# A nanobody against a Hypocreales peptidylprolyl isomerase

The surface this nanobody covers is a largely hydrophobic hollow in a peptidylprolyl isomerase from Hypocreales. Target residues Y26, F52, V61, I62, W65, Y88 and F105 line it, D44 and R49 add charge nearby, and a loop running from F93 to I97 flanks it.

Target sequence: MGVTKTTHTAGNGAQPSNGDTVTIEYTGYLKDPSKPNNKGDKFDSSVGRGDFVVKIGVGQVIKGWDEGVTKMKVGEKATLDISSDYGYGAKGFPGHIPPNSDLIFDVELKNVKK

Starting nanobody: QVQLQESGGGLVQAGGSLRLSCAASGSMMQQHVHGWYRQAPGKQRELVAVIHEHEHRVADSVKGRFTISRDNAKNTVYLQMDSLRPEDTAVYYCNAKMAGQYIDWYWGQGTQVTVSS

Here is the predicted structure of the unmutated complex.
């Protein structure tokens, strides 16, 4: 499985279906097993910018988010451990994410709109 | 859909300056991560500079000479190129990606910069 979710705070609200709009707070790190919690360099965060709103489960975001976030419930805080093929793959994201990077995201699912 | 248009390229003598502009259009403009890339004849496209929110980086080959900046009110990203050298001659492309983990990339068509000795 290309994404592993570890729940830190259970949610008790709605679970997104494919095509739903989700509101997420997140911080993303390059995975580095030599660092605490496998969190290497931070490459992106919604903290300080406002929550991220996107249609989930429809291929607009990396596959690890489509599969990981649709397994969360509103109110849940979790860590998503995403293999590179469920992230940005061999191409990476030049200037931000090297090729073949595994990723760690701390995420909170704040809302689902059907 | 995002569309990007570069402008500001041209012919300049070594030691001169140019400012490139990347104007963005579409409903998602204010959240993009933007980069400038260049491709000289016979070479691969290479990263020149990237800007995300308040963070920016430039390639080592242009450090101290090029500066990237963003004007959110105008939906425009700039590349200020100072102390230009003939090896900076290339087609310069901007690109953009929406903030978050979107998979789509948007590229401009490029603008030619030619630095004569």
């Amino acid at each position: 499985m290309g994404v592993t979710k570890t729940t830190h705070t259970a949610g008790n609200g709605a679970q997104p279906s494919n095509g739903d709009t989700v509101t997420i707070e997140y911080t993303g790190y390059l995975k580095d097993p030599s660092k605490p919690n496998n969190k290497g360099d931070k490459f992106d965060s919604s903290v300080g910018r406002g929550d991220f709103v996107v249609k989930i489960g429809v291929g607009q975001v990396i596959k690890g988010w489509d599969e990981g976030v649709t397994k969360m419930k509103v109110g849940e805080k979790a860590t998503l451990d995403i293999s590179s093929d469920y992230g940005y793959g061999a191409k990476g994201f030049p200037g931000h994410i090297p090729p073949n990077s595994d990723l760690i995201f701390d995420v909170e699912l704040k809302n689902v709109k059907k | 859909q995002v569309q990007l248009q570069e402008s500001g390229g041209g012919l300049v003598q070594a030691g001169g300056s140019l400012r490139l502009s990347c104007a963005a259009s579409g409903s998602m403009m204010q959240q993009h991560v933007h980069g400038w890339y260049r491709q000289a004849p016979g070479k691969q496209r290479e990263l020149v500079a990237v800007i995300h929110e308040h963070e920016h980086r430039v390639a080592d080959s242009v450090k101290g000479r090029f500066t990237i900046s963003r004007d959110n009110a105008k939906n425009t990203v700039y590349l200020q190129m100072d102390s230009l050298r003939p090896e900076d001659t290339a087609v310069y492309y901007c690109n953009a990606k929406m903030a978050g983990q979107y998979i789509d990339w948007y590229w401009g068509q490029g603008t030619q910069v030619t630095v004569s000795s």

The structures and binding effects described here, however plausible, are computed and not measured. Numbering runs sequentially along each chain, with no antibody scheme. Each design makes replacements in the template, the best binder so far, and is compared with it.

## Q101R/Y102H

In the binder's CDR3, Q101 hydrogen-bonds to target D44 and Y88 and lies against I62, W65 and F105; Y102 covers target F52, V54 and Q60. Were the binder to take on Q101R/Y102H, a large loss of binding would be expected. No reliable pose emerges, though arginine plausibly suits this hydrophobic pocket poorly.

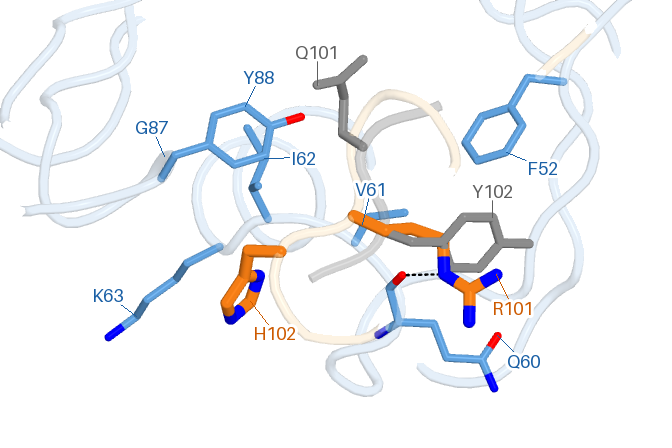
Q101R/Y102H near target F52, I62 and Y88, with old side chains gray, new ones orange and target residues blue. Here and below, any dashes link polar atoms that lie close in one sampled model; the text follows the consensus of the predictions, so the two can differ.

## A99W/Y102F

Binder A99 grazes target Y26, R49 and F52, while Y102 rests on F52 and V54. The A99W/Y102F mutant shows diminished predicted binding. Its placement is uncertain, so crowding by tryptophan is only a guess.

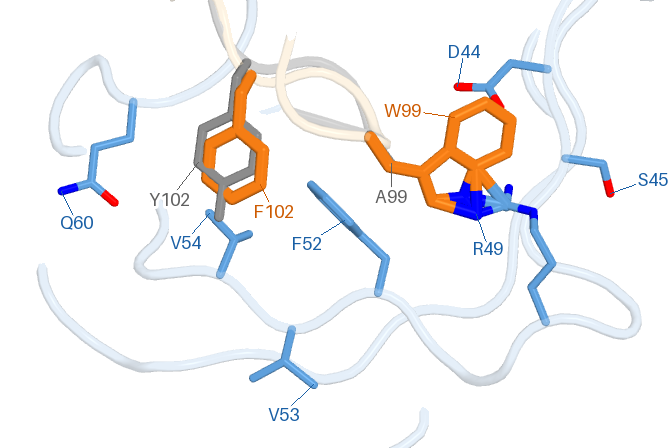
A99W/Y102F near target R49, F52 and V54.

## Q101N

Binder Q101 reaches target D44 and Y88 with hydrogen bonds. The computed change for Q101N is a large decrease in binding, with no dependable pose. The shorter amide may miss those partners while covering less hydrophobic surface.

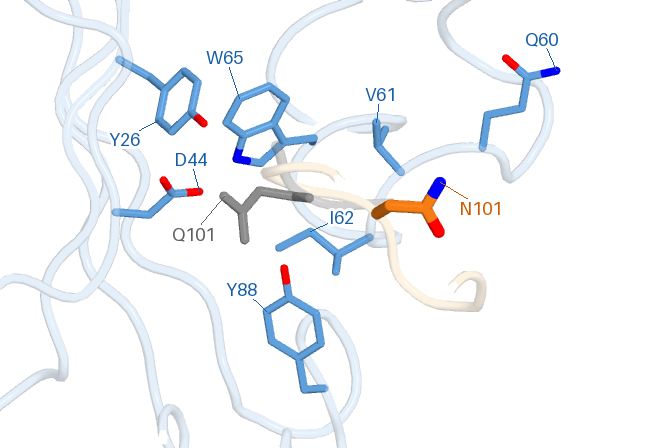
Q101N near target D44, W65 and Y88.

## H52L/Q101V/Y102S

Binder H52, in CDR2, touches target H96; Q101 occupies the W65 pocket, and Y102 covers target F52. Predicted affinity for this variant goes down. The complex is too uncertain to show which replacement matters.

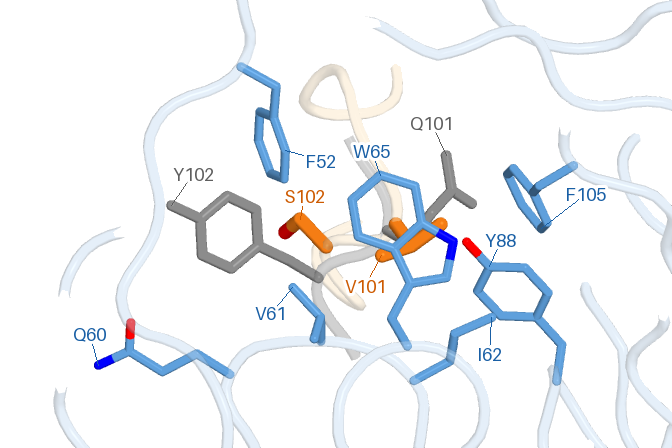
Q101V/Y102S near target F52, I62 and W65.

## R57I/Y102Q/I103L

Binder R57 hydrogen-bonds to the target's G95 backbone, Y102 touches target F52, and I103 pairs backbones with target Q60 beside V61 and I62. Relative to the template, these replacements lower modelled affinity. Without a trustworthy pose, the cause stays open.

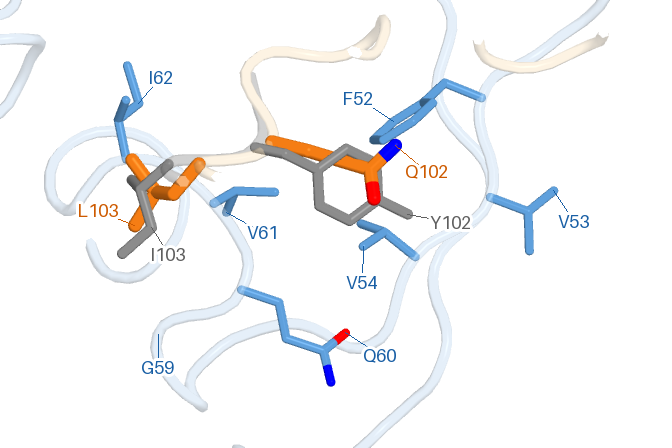
Y102Q/I103L near target F52, Q60 and V61.

## V33I/K97E/Y102K

Binder V33 meets target F93 and H96, K97 meets Y88 and F93, and Y102 meets F52. Adopting these replacements would weaken predicted binding. No pose is convincing, though the new charges might sit badly against aromatic surfaces.

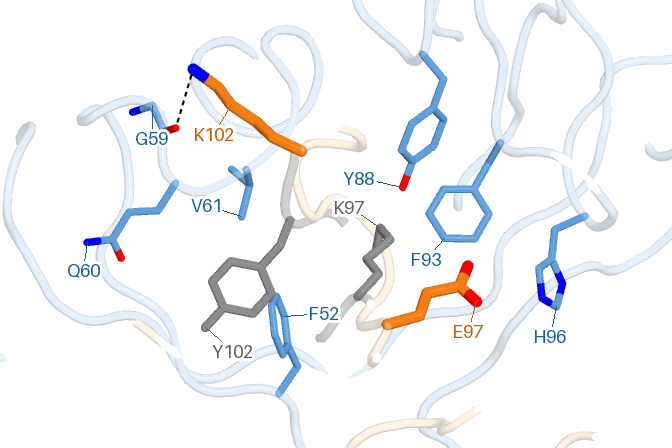
K97E/Y102K near target F52, Y88 and F93.

## V33Y/K97W/Q101L

Binder V33 and K97 both touch target F93, while Q101 lies against target W65. This mutant's computed binding is diminished. Its position is unresolved; two added aromatic side chains could crowd F93.

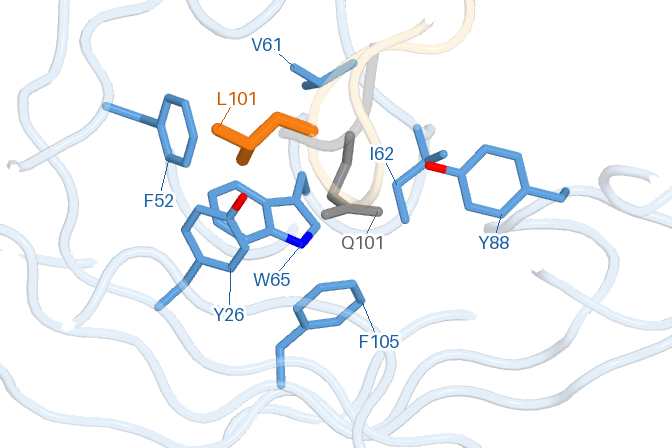
Q101L near target I62, W65 and F105.

## A99S

Binder A99 only brushes target Y26, R49 and F52. The predicted change in binding for A99S is essentially none. Serine stays equally peripheral, which probably explains the tie, although binder K97 gains a hydrogen bond to target Y88. The starting nanobody remains the template.

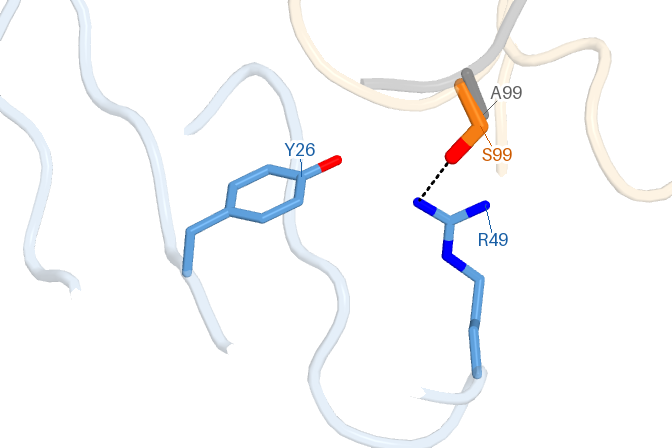
A99S near target Y26 and R49.

## G100I

Binder G100 has no side chain and hydrogen-bonds through its backbone to target Y26. Predicted affinity for G100I goes up, making it the new template.

Isoleucine nestles against target Y88, F93 and H96, and the backbone bond switches to Y88. Elsewhere, binder H32 engages target R49, while binder Q101 loses its bond to target D44. Filling aromatic-lined space that glycine leaves empty probably outweighs such losses.

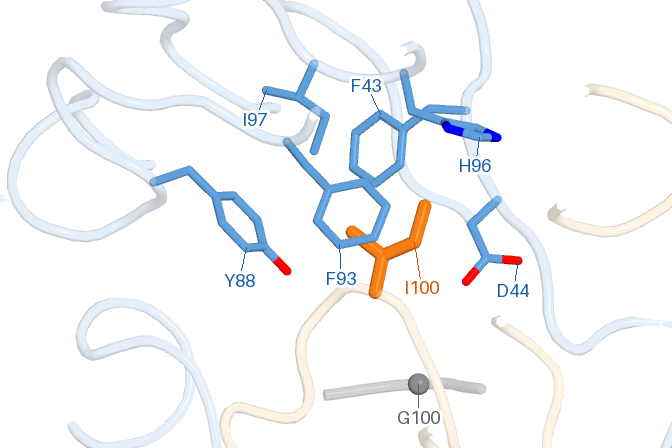
G100I near target Y88, F93 and H96, with the old binder laid onto the new pose.

## V50I/I100Y/Y102R

Binder V50 touches target F93, I100 sits among Y88, F93 and H96, and Y102 covers F52, V54 and Q60. Against the template, these replacements lower predicted affinity.

Y100 reaches target F43 and D44 and hydrogen-bonds to H96, but I50 shifts to H96, R102 leaves Q60, and binder V33 and L47 lose target F93 and P94. A poorer fit along that loop may be responsible.

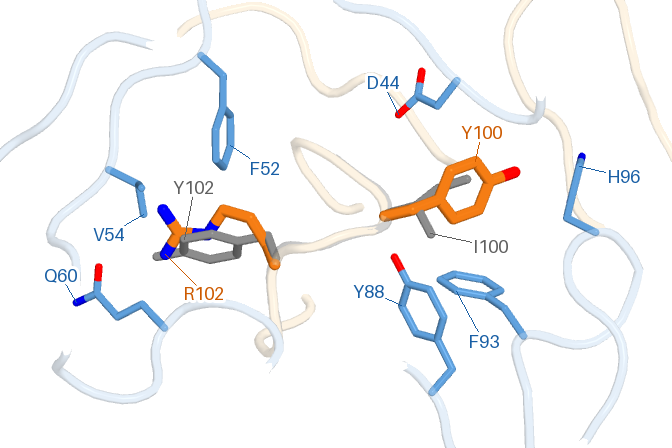
I100Y/Y102R near target F52, F93 and H96.

## H52L/Q101V

Binder H52 now hydrogen-bonds to target D44 and touches H96; Q101 bonds to target Y26 and lies against F52 and W65. Were the binder to accept both replacements, the expected result would be improved binding. Both enter the template.

L52 still touches target D44 and H96. V101 contacts target F52, I62, W65 and F105, keeping the backbone bonds to I62 and Y88. Binder H32 and I100 take over hydrogen bonding to target D44, and binder E53 no longer lies near that like charge. Better hydrophobic fit and less repulsion may both contribute. The pair's earlier loss came with Y102S and without I100, so context evidently matters.

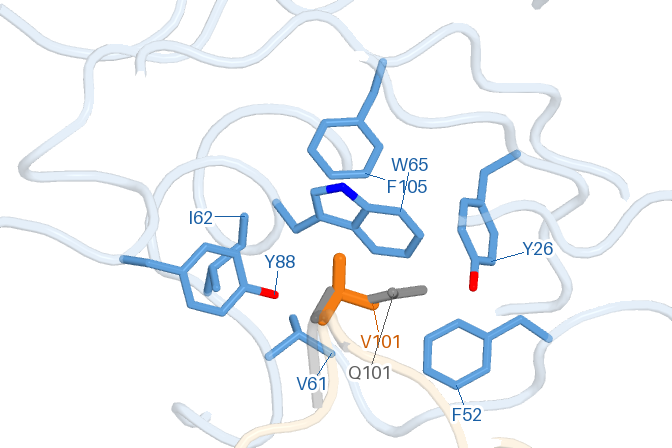
Q101V near target F52, I62, W65 and F105.

## H32Y/K97W/I100M

Binder H32 bonds to target D44 beside R49, K97 touches F93, and I100 fills the space between F43, Y88 and H96. Predicted binding for this mutant is greatly diminished. No credible pose appears; the added bulk may exceed the available room.

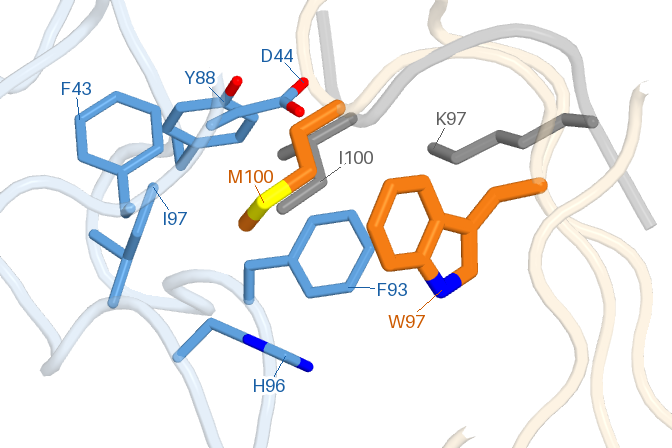
K97W/I100M near target Y88, F93 and H96.

## V101T

Binder V101 sits against target F52, I62, W65 and F105. The modelled change for V101T is a decrease in binding.

Threonine keeps the backbone bonds but loses target F52, while binder I100 trades target Y88 and H96 contacts for I97. Since threonine is shaped like valine, the likely cost is a hydroxyl in hydrophobic surroundings.

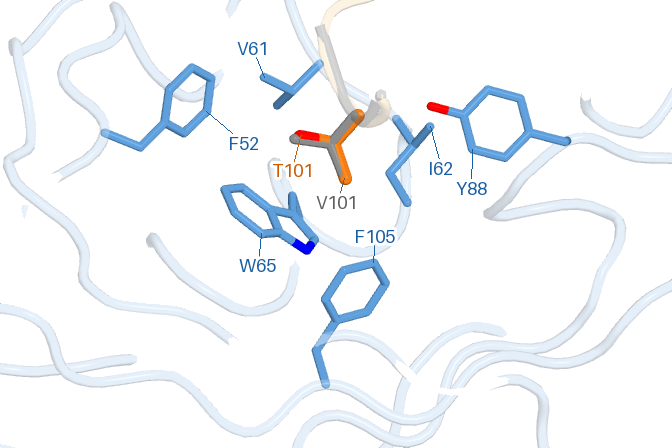
V101T near target F52, W65 and F105.

## V50Y/V101D

Binder V50 skims target F93 and H96, and V101 occupies the W65 pocket. Predicted affinity for V50Y/V101D falls sharply, and the pose is unreliable. Burying a carboxylate should be costly, though the tyrosine may contribute too.

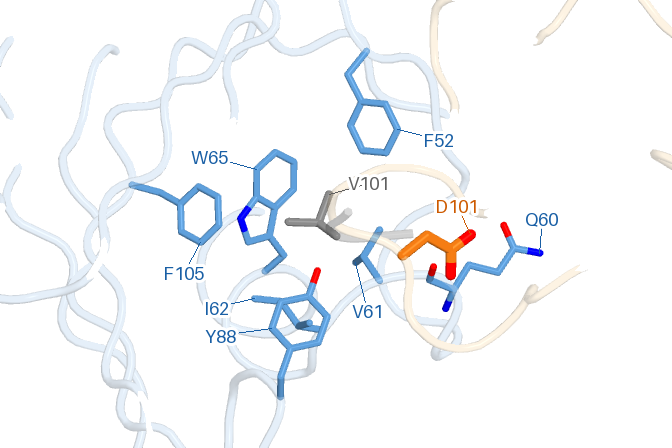
V101D near target I62, W65 and F105.

## E55V/R57Y/V101S

Binder E55 grazes target F43 and H96, R57 bonds to the G95 backbone and touches H96, and V101 fills the pocket. With the template as baseline, these replacements greatly lower computed affinity. No pose is dependable, but a small, polar residue at 101 is a reasonable suspect.

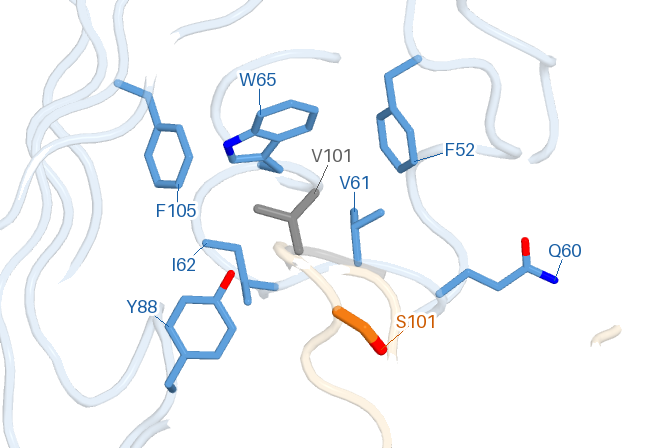
V101S near target F52, I62 and W65.

## R57Y

Binder R57 lies along target G95 and H96, hydrogen-bonding to the G95 backbone. Taking on R57Y alone would improve predicted binding, and it joins the template.

Tyrosine gives up that bond and rests on target P94 and G95, where a flat ring probably fits better than a flexible, charged chain. The preceding loss therefore likely stems from E55V, V101S or both.

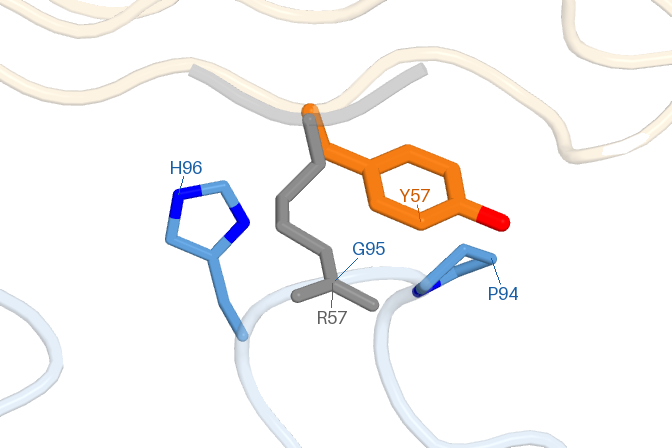
R57Y near target P94, G95 and H96.

## E55S/A99S/Y102S

Binder E55 brushes target H96, A99 touches F52, and Y102 covers F52, V54 and Q60. This mutant's predicted binding is enhanced, and all three replacements are kept.

S55 hydrogen-bonds to target H96 and S99 to target Y26, while S102 makes only glancing contact. Binder H32 and I100 lose their bonds to target D44. The new serine bonds may compensate, but no replacement can be credited alone; A99S was neutral on the starting template.

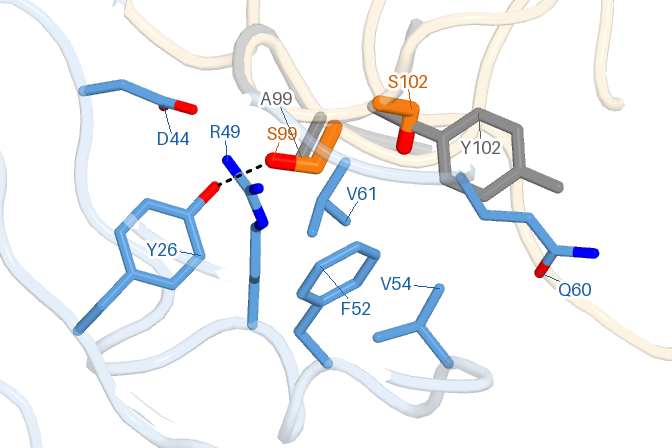
A99S/Y102S near target Y26, F52 and Q60.

## What this target wants from a binder

The best design carries H52L/E55S/R57Y/A99S/G100I/Q101V/Y102S. Its predicted binding far exceeds the starting nanobody's, and its interface is modelled with confidence.

Final nanobody: QVQLQESGGGLVQAGGSLRLSCAASGSMMQQHVHGWYRQAPGKQRELVAVILEHSHYVADSVKGRFTISRDNAKNTVYLQMDSLRPEDTAVYYCNAKMSIVSIDWYWGQGTQVTVSS

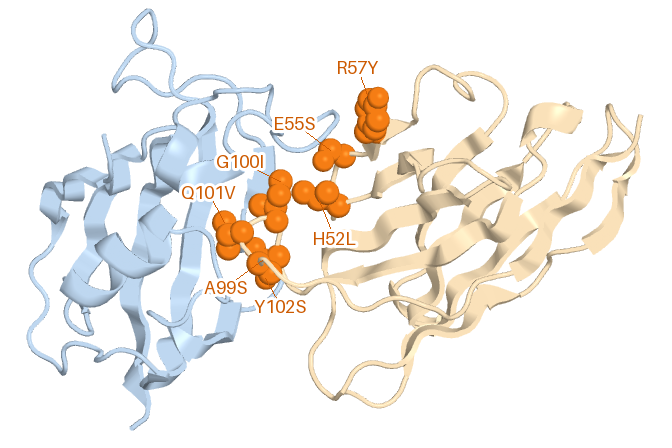
The final complex, with the target pale blue, the binder pale orange and side chains that differ from the start as orange spheres.

The predictions favor a hydrophobic CDR3 tip. Isoleucine at binder position 100 fits against target F43, F93 and I97, and valine at 101 suits the pocket of target F52, I62, W65 and F105. Backbone hydrogen bonds from binder 100, 101 and 103 to target Y88, I62 and Q60 hold this segment in place.

Around it, they favor tyrosine at binder 57 over target P94 and G95. Leucine at 52 and serines at 55 and 99 suit the best model, although their gains come only in combinations. Position 102 need not be aromatic.

The predictions argue against a hydroxyl or charge at binder 101, most directly through V101T. Large aromatics at 97 or 99 appear only in weaker designs, always with other replacements, so that warning is tentative.